Researcher: The target is a heavy-metal-binding protein from Hydrogenivirga, possibly one domain of it: MRITTATLLLVLTTFLGISSAQEKFIVSFGDGGFKSYELIDSTCYVYTVKYPKEEKRLPKIMNDLIVSSAINAQRQYSKKGNALINMRISWQIAGKELIIYQVCGDVVRRK

The starting binder is a nanobody: EVQLVESGGGLVQPGGSLRLSCAASGRTDSVGSMGWYRQAPGKGRELVAGISTLSGSTGYADSVKGRFTISRDNAKNTLYLQMNSLRPEDTAVYYCAFGDIDFISDYPQLYDYWGQGTLVTVSS

Structure prediction before any mutation:
Amino acid sequence: MRITTATLLLVLTTFLGISSAQEKFIVSFGDGGFKSYELIDSTCYVYTVKYPKEEKRLPKIMNDLIVSSAINAQRQYSKKGNALINMRISWQIAGKELIIYQVCGDVVRRK
Amino acid sequence: EVQLVESGGGLVQPGGSLRLSCAASGRTDSVGSMGWYRQAPGKGRELVAGISTLSGSTGYADSVKGRFTISRDNAKNTLYLQMNSLRPEDTAVYYCAFGDIDFISDYPQLYDYWGQGTLVTVSS
Repeated sequence: MRITTATLLLVLTTFLGISSAQEKFIVSFGDGGFKSYELIDSTCYVYTVKYPKEEKRLPKIMNDLIVSSAINAQRQYSKKGNALINMRISWQIAGKELIIYQVCGDVVRRK
Repeated sequence: EVQLVESGGGLVQPGGSLRLSCAASGRTDSVGSMGWYRQAPGKGRELVAGISTLSGSTGYADSVKGRFTISRDNAKNTLYLQMNSLRPEDTAVYYCAFGDIDFISDYPQLYDYWGQGTLVTVSS
């Protein structure tokens, strides 16, 4: 079995007054493959989800957690950081119908 | 599943007020986020306001801050948008949306349930 670093490129463009809004905020479950980077912070975001009636929605919910975490990190750190790397997702059941997700990662400034 | 029905749209003069309602059904105590989006002719959908169903935290687009208020009646499972000091640029179809993640976002793909929309026209 081979495990490869997966990098999900999420391009977020802010309109409000930022001429450098073209800098991409990158998310990765691995280390991003950057030559060098500065660690800005390690952070976690918590989401509560009701277990969906249709289980085919679970893959989309997982993608939405990644997107939401990238947005959270960009909003919180965009002045200092440009990537969220070493992402980890964990979860636990809370009662019959609730799943609590935790998405953690390291906010860095690459290069 | 979630069903959303908007009401309260109409024609109003600039500076006027209007209150939109969104009746939600299917998940009386839903966990997630709800919001109002709007779409003007020839434009994409943009977030107007959102609310977390667990915490009650709210968020607003800069263009409506101080003029619009989002609220939710948990007992009736109804979402409201109070719109004051309306401007011609507020003219749009307003949509109620619900997403499974308790995160307020201006990214429409995070919302899987949408109402049919209610037209708001601000015109002299």

Where does it sit?

Modeller: Its CDR3 loop lies along the target's helical stretch from Arg57 to Arg75 and reaches strand residue Tyr47, while CDR1 and CDR2 touch target Thr48. Numbering is sequential along each chain, not an antibody scheme. All structures and effects on binding here are computed predictions, not measurements.

Researcher: What does Phe103→Met in the binder's CDR3 do?

Modeller: Phe103 packs against target Ser68, Ile71 and Asn72. With methionine, predicted binding is reduced. No reliable pose emerges; a flexible chain may cover this helix surface less well than a flat ring.

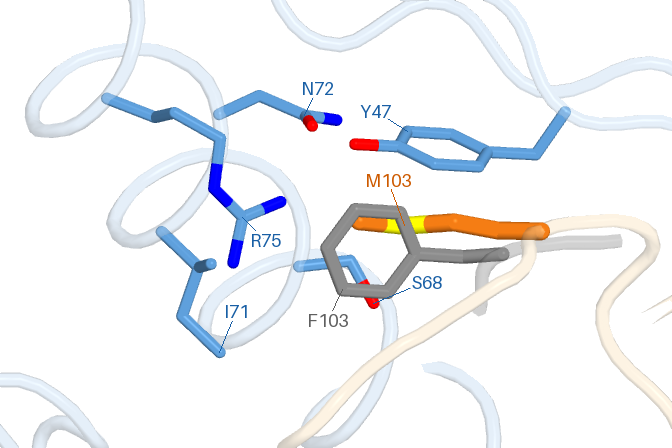
Phe103→Met near target Ser68, Ile71 and Asn72, with the old side chain gray, the new one orange and target residues blue. These views use one predicted model apiece and draw its polar contacts as dashes; a bond that most other predictions lack is treated as absent in the text.

Researcher: And Arg27→Thr with Tyr113→Gly?

Modeller: Arg27, in CDR1, grazes target Lys50, and Tyr113, in CDR3, grazes target Arg57. The calculation disfavors the pair and leaves the binder's placement uncertain. Such faint contacts explain little, and neither change can be singled out.

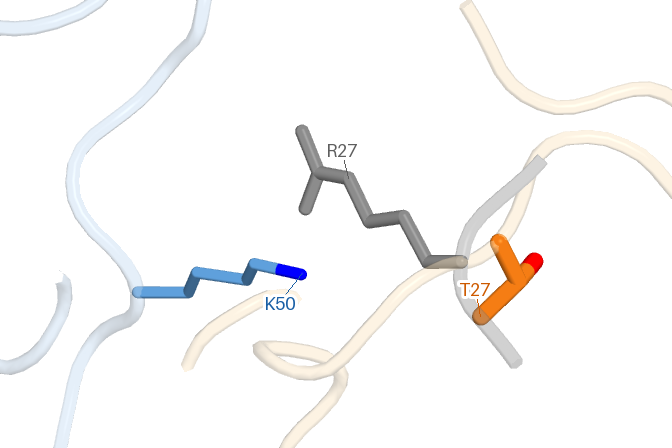
Arg27→Thr overlaid on the earlier pose, beside target Lys50.

Researcher: What about Asp112→Phe?

Modeller: This CDR3 aspartate forms salt bridges with target Arg57 and Lys60, though it also lies near the like-charged target Asp64. Phenylalanine is predicted to be very harmful. There is no dependable pose, plausibly because a neutral ring cannot pair with those positive charges.

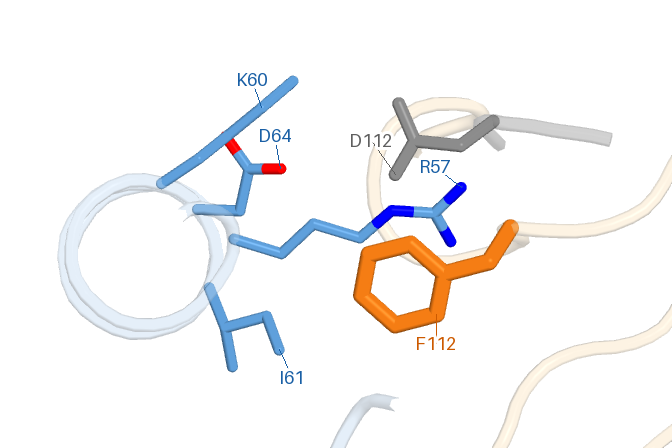
Asp112→Phe among target Arg57, Lys60, Ile61 and Asp64.

Researcher: How about Arg27→Val with Thr53→Val?

Modeller: Arg27 only brushes target Lys50, and Thr53 in CDR2 has no steady contact. Predicted binding is improved, making this the best design so far. Neither valine holds onto the target, but the pose shifts. Binder Ile101 gains target Val49, and binder Asp102 packs on target Thr48 with a backbone-to-backbone hydrogen bond. Binder Leu54 leaves Thr48, and binder Asp100 loses target Ile61 and its salt bridge to target Arg57. The benefit seems indirect and cannot be assigned to either valine.

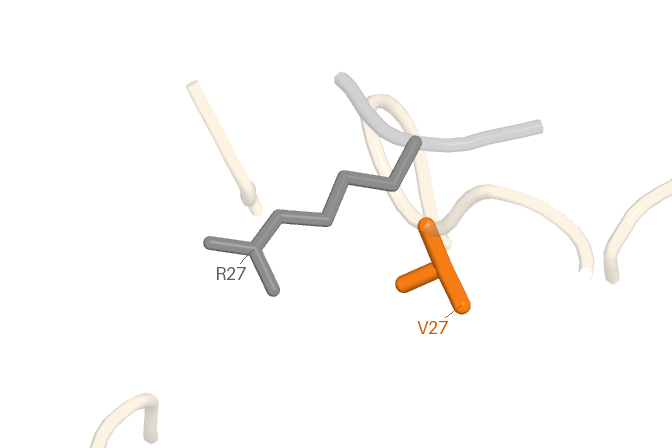
Arg27→Val, with the old binder overlaid on the new pose and no target residue close enough to draw.

Researcher: What happens with Asp106→His?

Modeller: In this pose, CDR3's Asp106 packs on target Asn72 and Arg75, with a backbone hydrogen bond to Asn72. Histidine is favored by the calculation and is carried forward. The contacts stay the same, so they don't explain the gain, though the ring might lie better against the arginine.

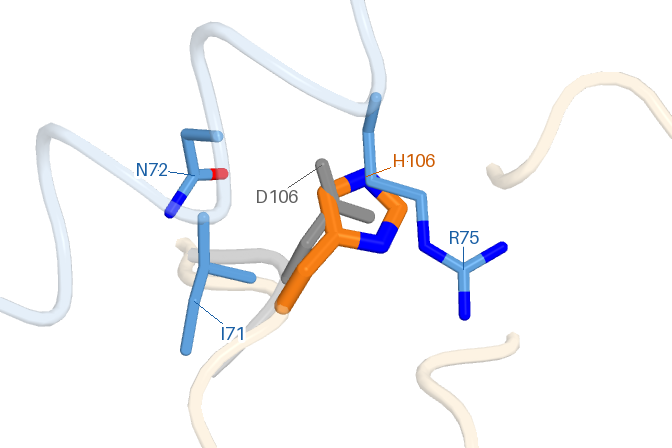
Asp106→His beside target Ile71, Asn72 and Arg75.

Researcher: And Tyr107→His next door?

Modeller: Tyr107 spans target Asp64, Val67, Ser68 and Ile71 along the helix. This candidate is much less likely to bind, by the model. Histidine keeps three of those partners but loses Asp64, and binder His106 loses its hydrogen bond to target Asn72. The smaller ring probably supports the loop less well.

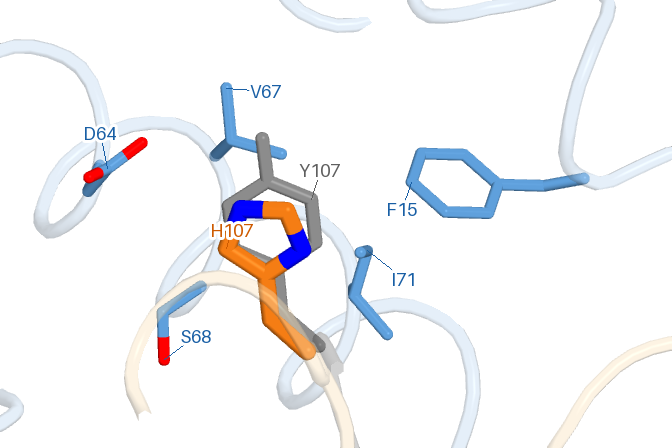
Tyr107→His near target Asp64, Val67, Ser68 and Ile71.

Researcher: What does Ser105→Ala do?

Modeller: Ser105, also in CDR3, hydrogen-bonds to target Ser68 and Asn72. Alanine is predicted to destabilize the complex greatly. The model finds no convincing pose, which suggests that the missing hydroxyl helps fix the loop to the helix.

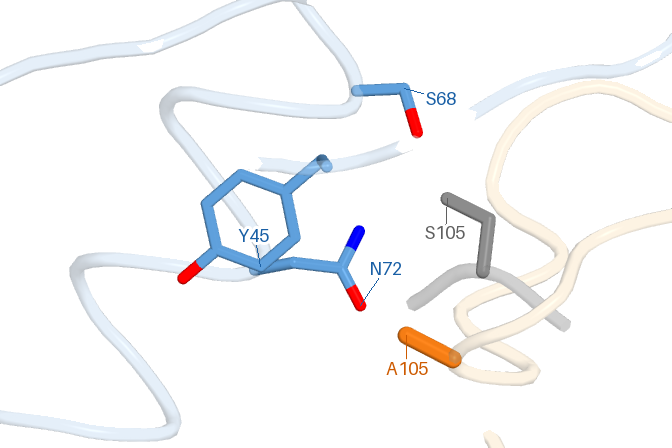
Ser105→Ala overlaid on the earlier pose, near target Tyr45, Ser68 and Asn72.

Researcher: How does Tyr107→Asp fare?

Modeller: The tyrosine covers the target helix from Asp64 to Ile71. Predicted binding is sharply reduced, with no trustworthy pose. A short, charged side chain presumably cannot cover target Val67 and Ile71 as well, and Asp64 may repel it.

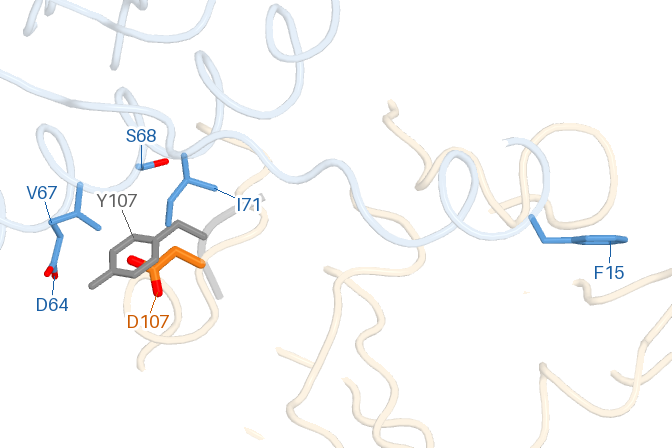
Tyr107→Asp near target Asp64, Val67, Ser68 and Ile71.

Researcher: What about His106→Glu?

Modeller: His106 rests on target Asn72 and Arg75 and makes the backbone bond to Asn72. Glutamate is strongly disfavored by the calculation, and the pose is unresolved. Both acids tried here trail histidine, so a nearby arginine apparently does not guarantee a useful salt bridge.

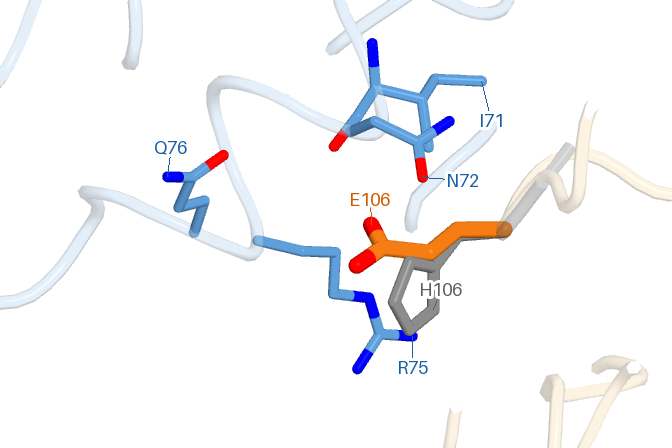
His106→Glu overlaid on the earlier pose, near target Asn72, Arg75 and Gln76.

Researcher: And Asp100→Arg together with Tyr107→His?

Modeller: Asp100 in CDR3 now only skims target Thr48, Val49 and Lys50, while Tyr107 lies on its four helix partners. The pair is predicted to be very harmful, and no clear pose appears. Tyr107→His does badly alone, so this says little about the arginine.

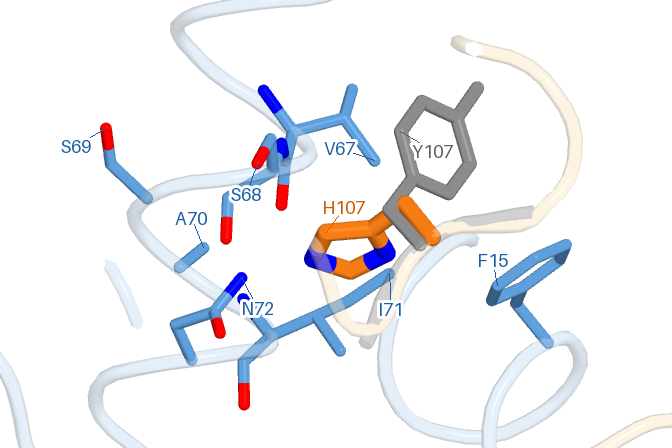
Tyr107→His overlaid on the earlier pose, near target Val67, Ser68 and Ile71.

Researcher: What comes of Gln109→Gly?

Modeller: This CDR3 glutamine makes only a glancing contact with target Asp64. The candidate is more likely to bind, by the model, and becomes the best design so far. Glycine's contact is equally faint, so its backbone freedom may be what helps the loop settle. This design also has the salt bridge between binder Asp100 and target Arg57 again.

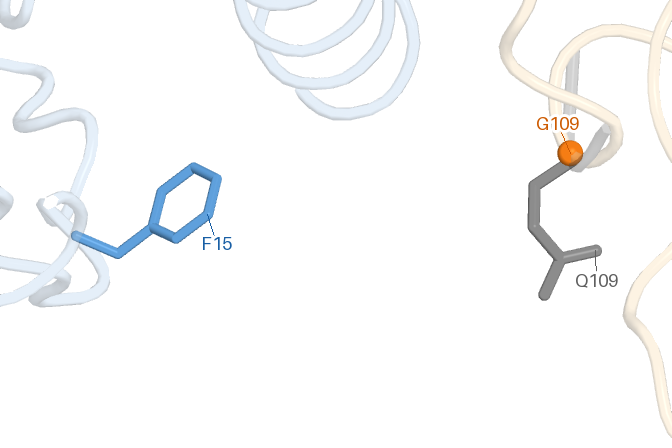
Gln109→Gly with target Phe15.

Researcher: How about Phe103→Lys with His106→Leu?

Modeller: Phe103 now packs on target Tyr45, Tyr47 and Asn72, and His106 on target Asn72 and Arg75. Together the changes are predicted to destabilize the complex severely. Leucine keeps histidine's contacts and adds target Ile71, but lysine retains only Tyr47, and binder Asp100 loses its salt bridge. Lost aromatic packing is a plausible cause, though neither change is isolated.

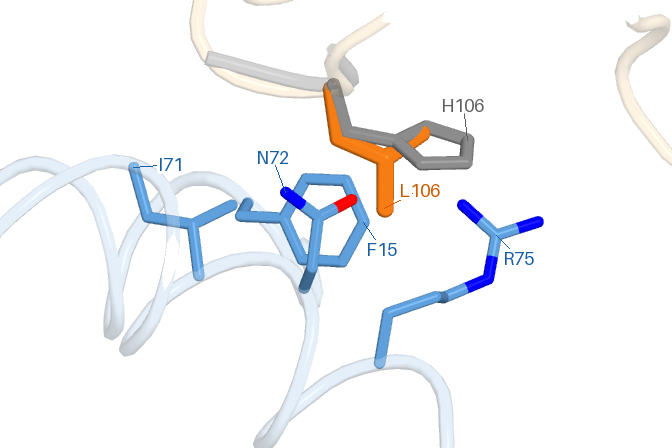
His106→Leu near target Ile71, Asn72 and Arg75, with the old binder overlaid on the new pose.

Researcher: And Ile101→Tyr with Tyr107→Asp?

Modeller: Ile101 in CDR3 sits against target Tyr47, Val49 and Leu65, and Tyr107 against target Asp64, Val67, Ser68 and Ile71. Predicted binding is reduced. The new tyrosine trades Tyr47 for target Ile61, and the aspartate keeps only Ser68 and Ile71. Binder Leu110 gains Tyr47, but binder Asp100 loses its salt bridge and binder Asp102 its packing on target Thr48. Thinner helix coverage probably contributes; the effect of Ile101→Tyr alone is unknown.

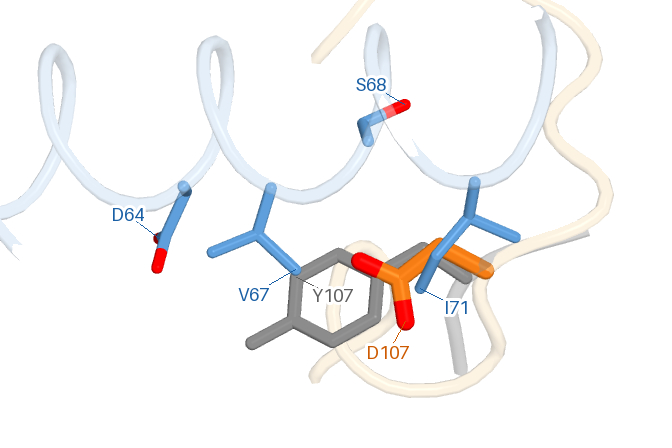
Tyr107→Asp beside target Asp64, Val67, Ser68 and Ile71.

Researcher: What does Leu110→Ala do?

Modeller: Leu110 in CDR3 packs on target Asp64 and Ser68. The calculation heavily disfavors alanine, which hardly reaches either. Binder Ser105 and His106 lose their hydrogen bonds to target Asn72, and binder Asp112 approaches the like-charged Asp64. Binder Phe103 gains Ser68 and binder Gly109 a backbone bond to target Lys60, apparently without compensating. Leucine's bulk seems to keep the loop aligned.

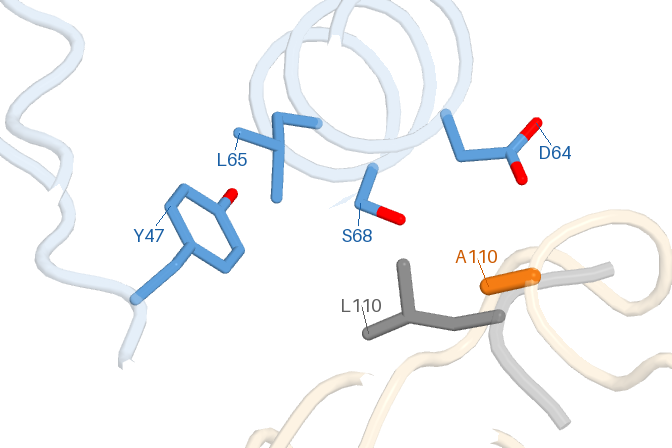
Leu110→Ala near target Tyr47, Asp64, Leu65 and Ser68.

Researcher: And Tyr107→Leu?

Modeller: The tyrosine's partners are still target Asp64, Val67, Ser68 and Ile71. With leucine the candidate is far less likely to bind, by the model, and has no settled pose. Taken with histidine and aspartate, this suggests that the site needs a long aromatic side chain, beyond mere hydrophobicity.

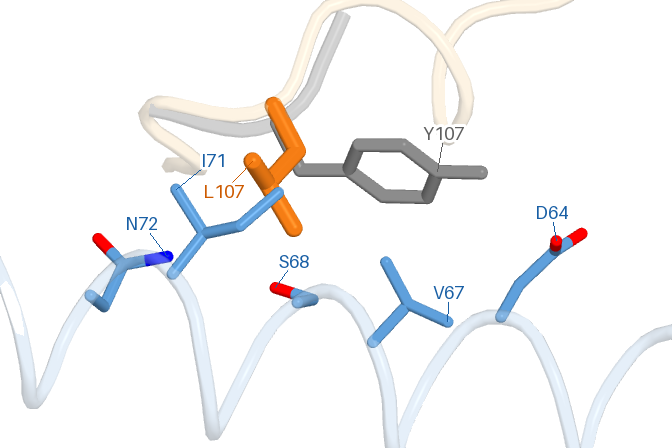
Tyr107→Leu overlaid on the earlier pose, near target Asp64, Val67, Ser68 and Ile71.

Researcher: What about Asp102→Asn?

Modeller: Asp102 in CDR3 packs on target Thr48, and their backbones share a hydrogen bond. Predicted binding is greatly reduced. Asparagine keeps both contacts and adds a hydrogen bond to Thr48's backbone, yet binder Asp100 loses its salt bridge to target Arg57. The negative charge may matter, though the local contacts don't show why.

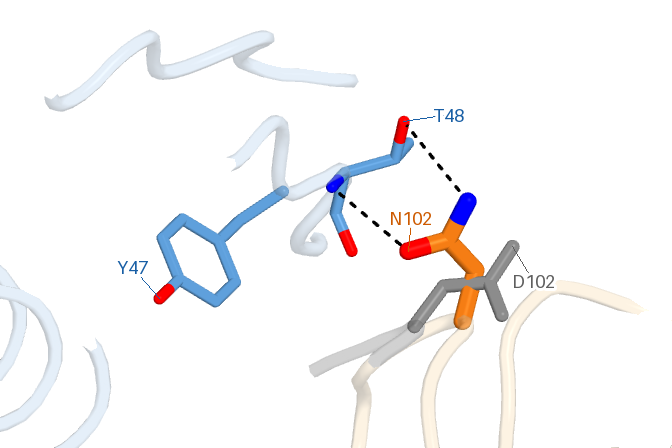
Asp102→Asn beside target Tyr47 and Thr48.

Researcher: How does Asp102→Leu fare?

Modeller: It replaces the same aspartate against target Thr48 and is predicted to be very harmful. No credible pose emerges. Both replacements remove the charge, which supports a preference for aspartate without proving it.

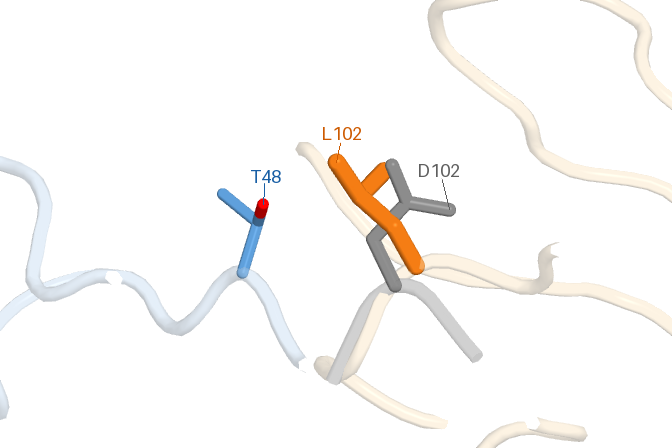
Asp102→Leu overlaid on the earlier pose, beside target Thr48.

Researcher: Which design is best overall?

Modeller: The one carrying Arg27→Val, Thr53→Val, Asp106→His and Gln109→Gly: EVQLVESGGGLVQPGGSLRLSCAASGVTDSVGSMGWYRQAPGKGRELVAGISVLSGSTGYADSVKGRFTISRDNAKNTLYLQMNSLRPEDTAVYYCAFGDIDFISHYPGLYDYWGQGTLVTVSS

Its predicted binding is greatly improved over the start, and the model is confident of its interface.

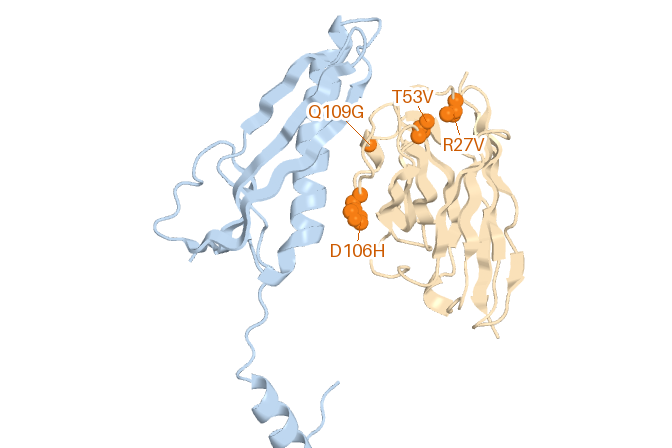
The final complex, with the target pale blue, the binder pale orange and side chains that differ from the start as orange spheres.

Researcher: What does this target want from a binder?

Modeller: The predictions favor a CDR3 that bridges the target's helix and strand. On the helix, they favor a large aromatic at binder position 107 over target Val67 and Ile71, a bulky aliphatic at 110, serine's hydroxyl at 105 for target Ser68 and Asn72, and histidine at 106 against target Arg75. Toward the strand, the favored design has binder Ile101 on target Tyr47, Val49 and Leu65, Phe103 on target Tyr45 and Tyr47, and Asp102 backbone-bonded to target Thr48. Binder Asp100 pairs with target Arg57, and glycine suits position 109.

The calculations argue against shrinking binder residues 107 or 110, removing the ring at 103 or the hydroxyl at 105, placing an acid at 106, and neutralizing 102 or, in the starting pose, 112.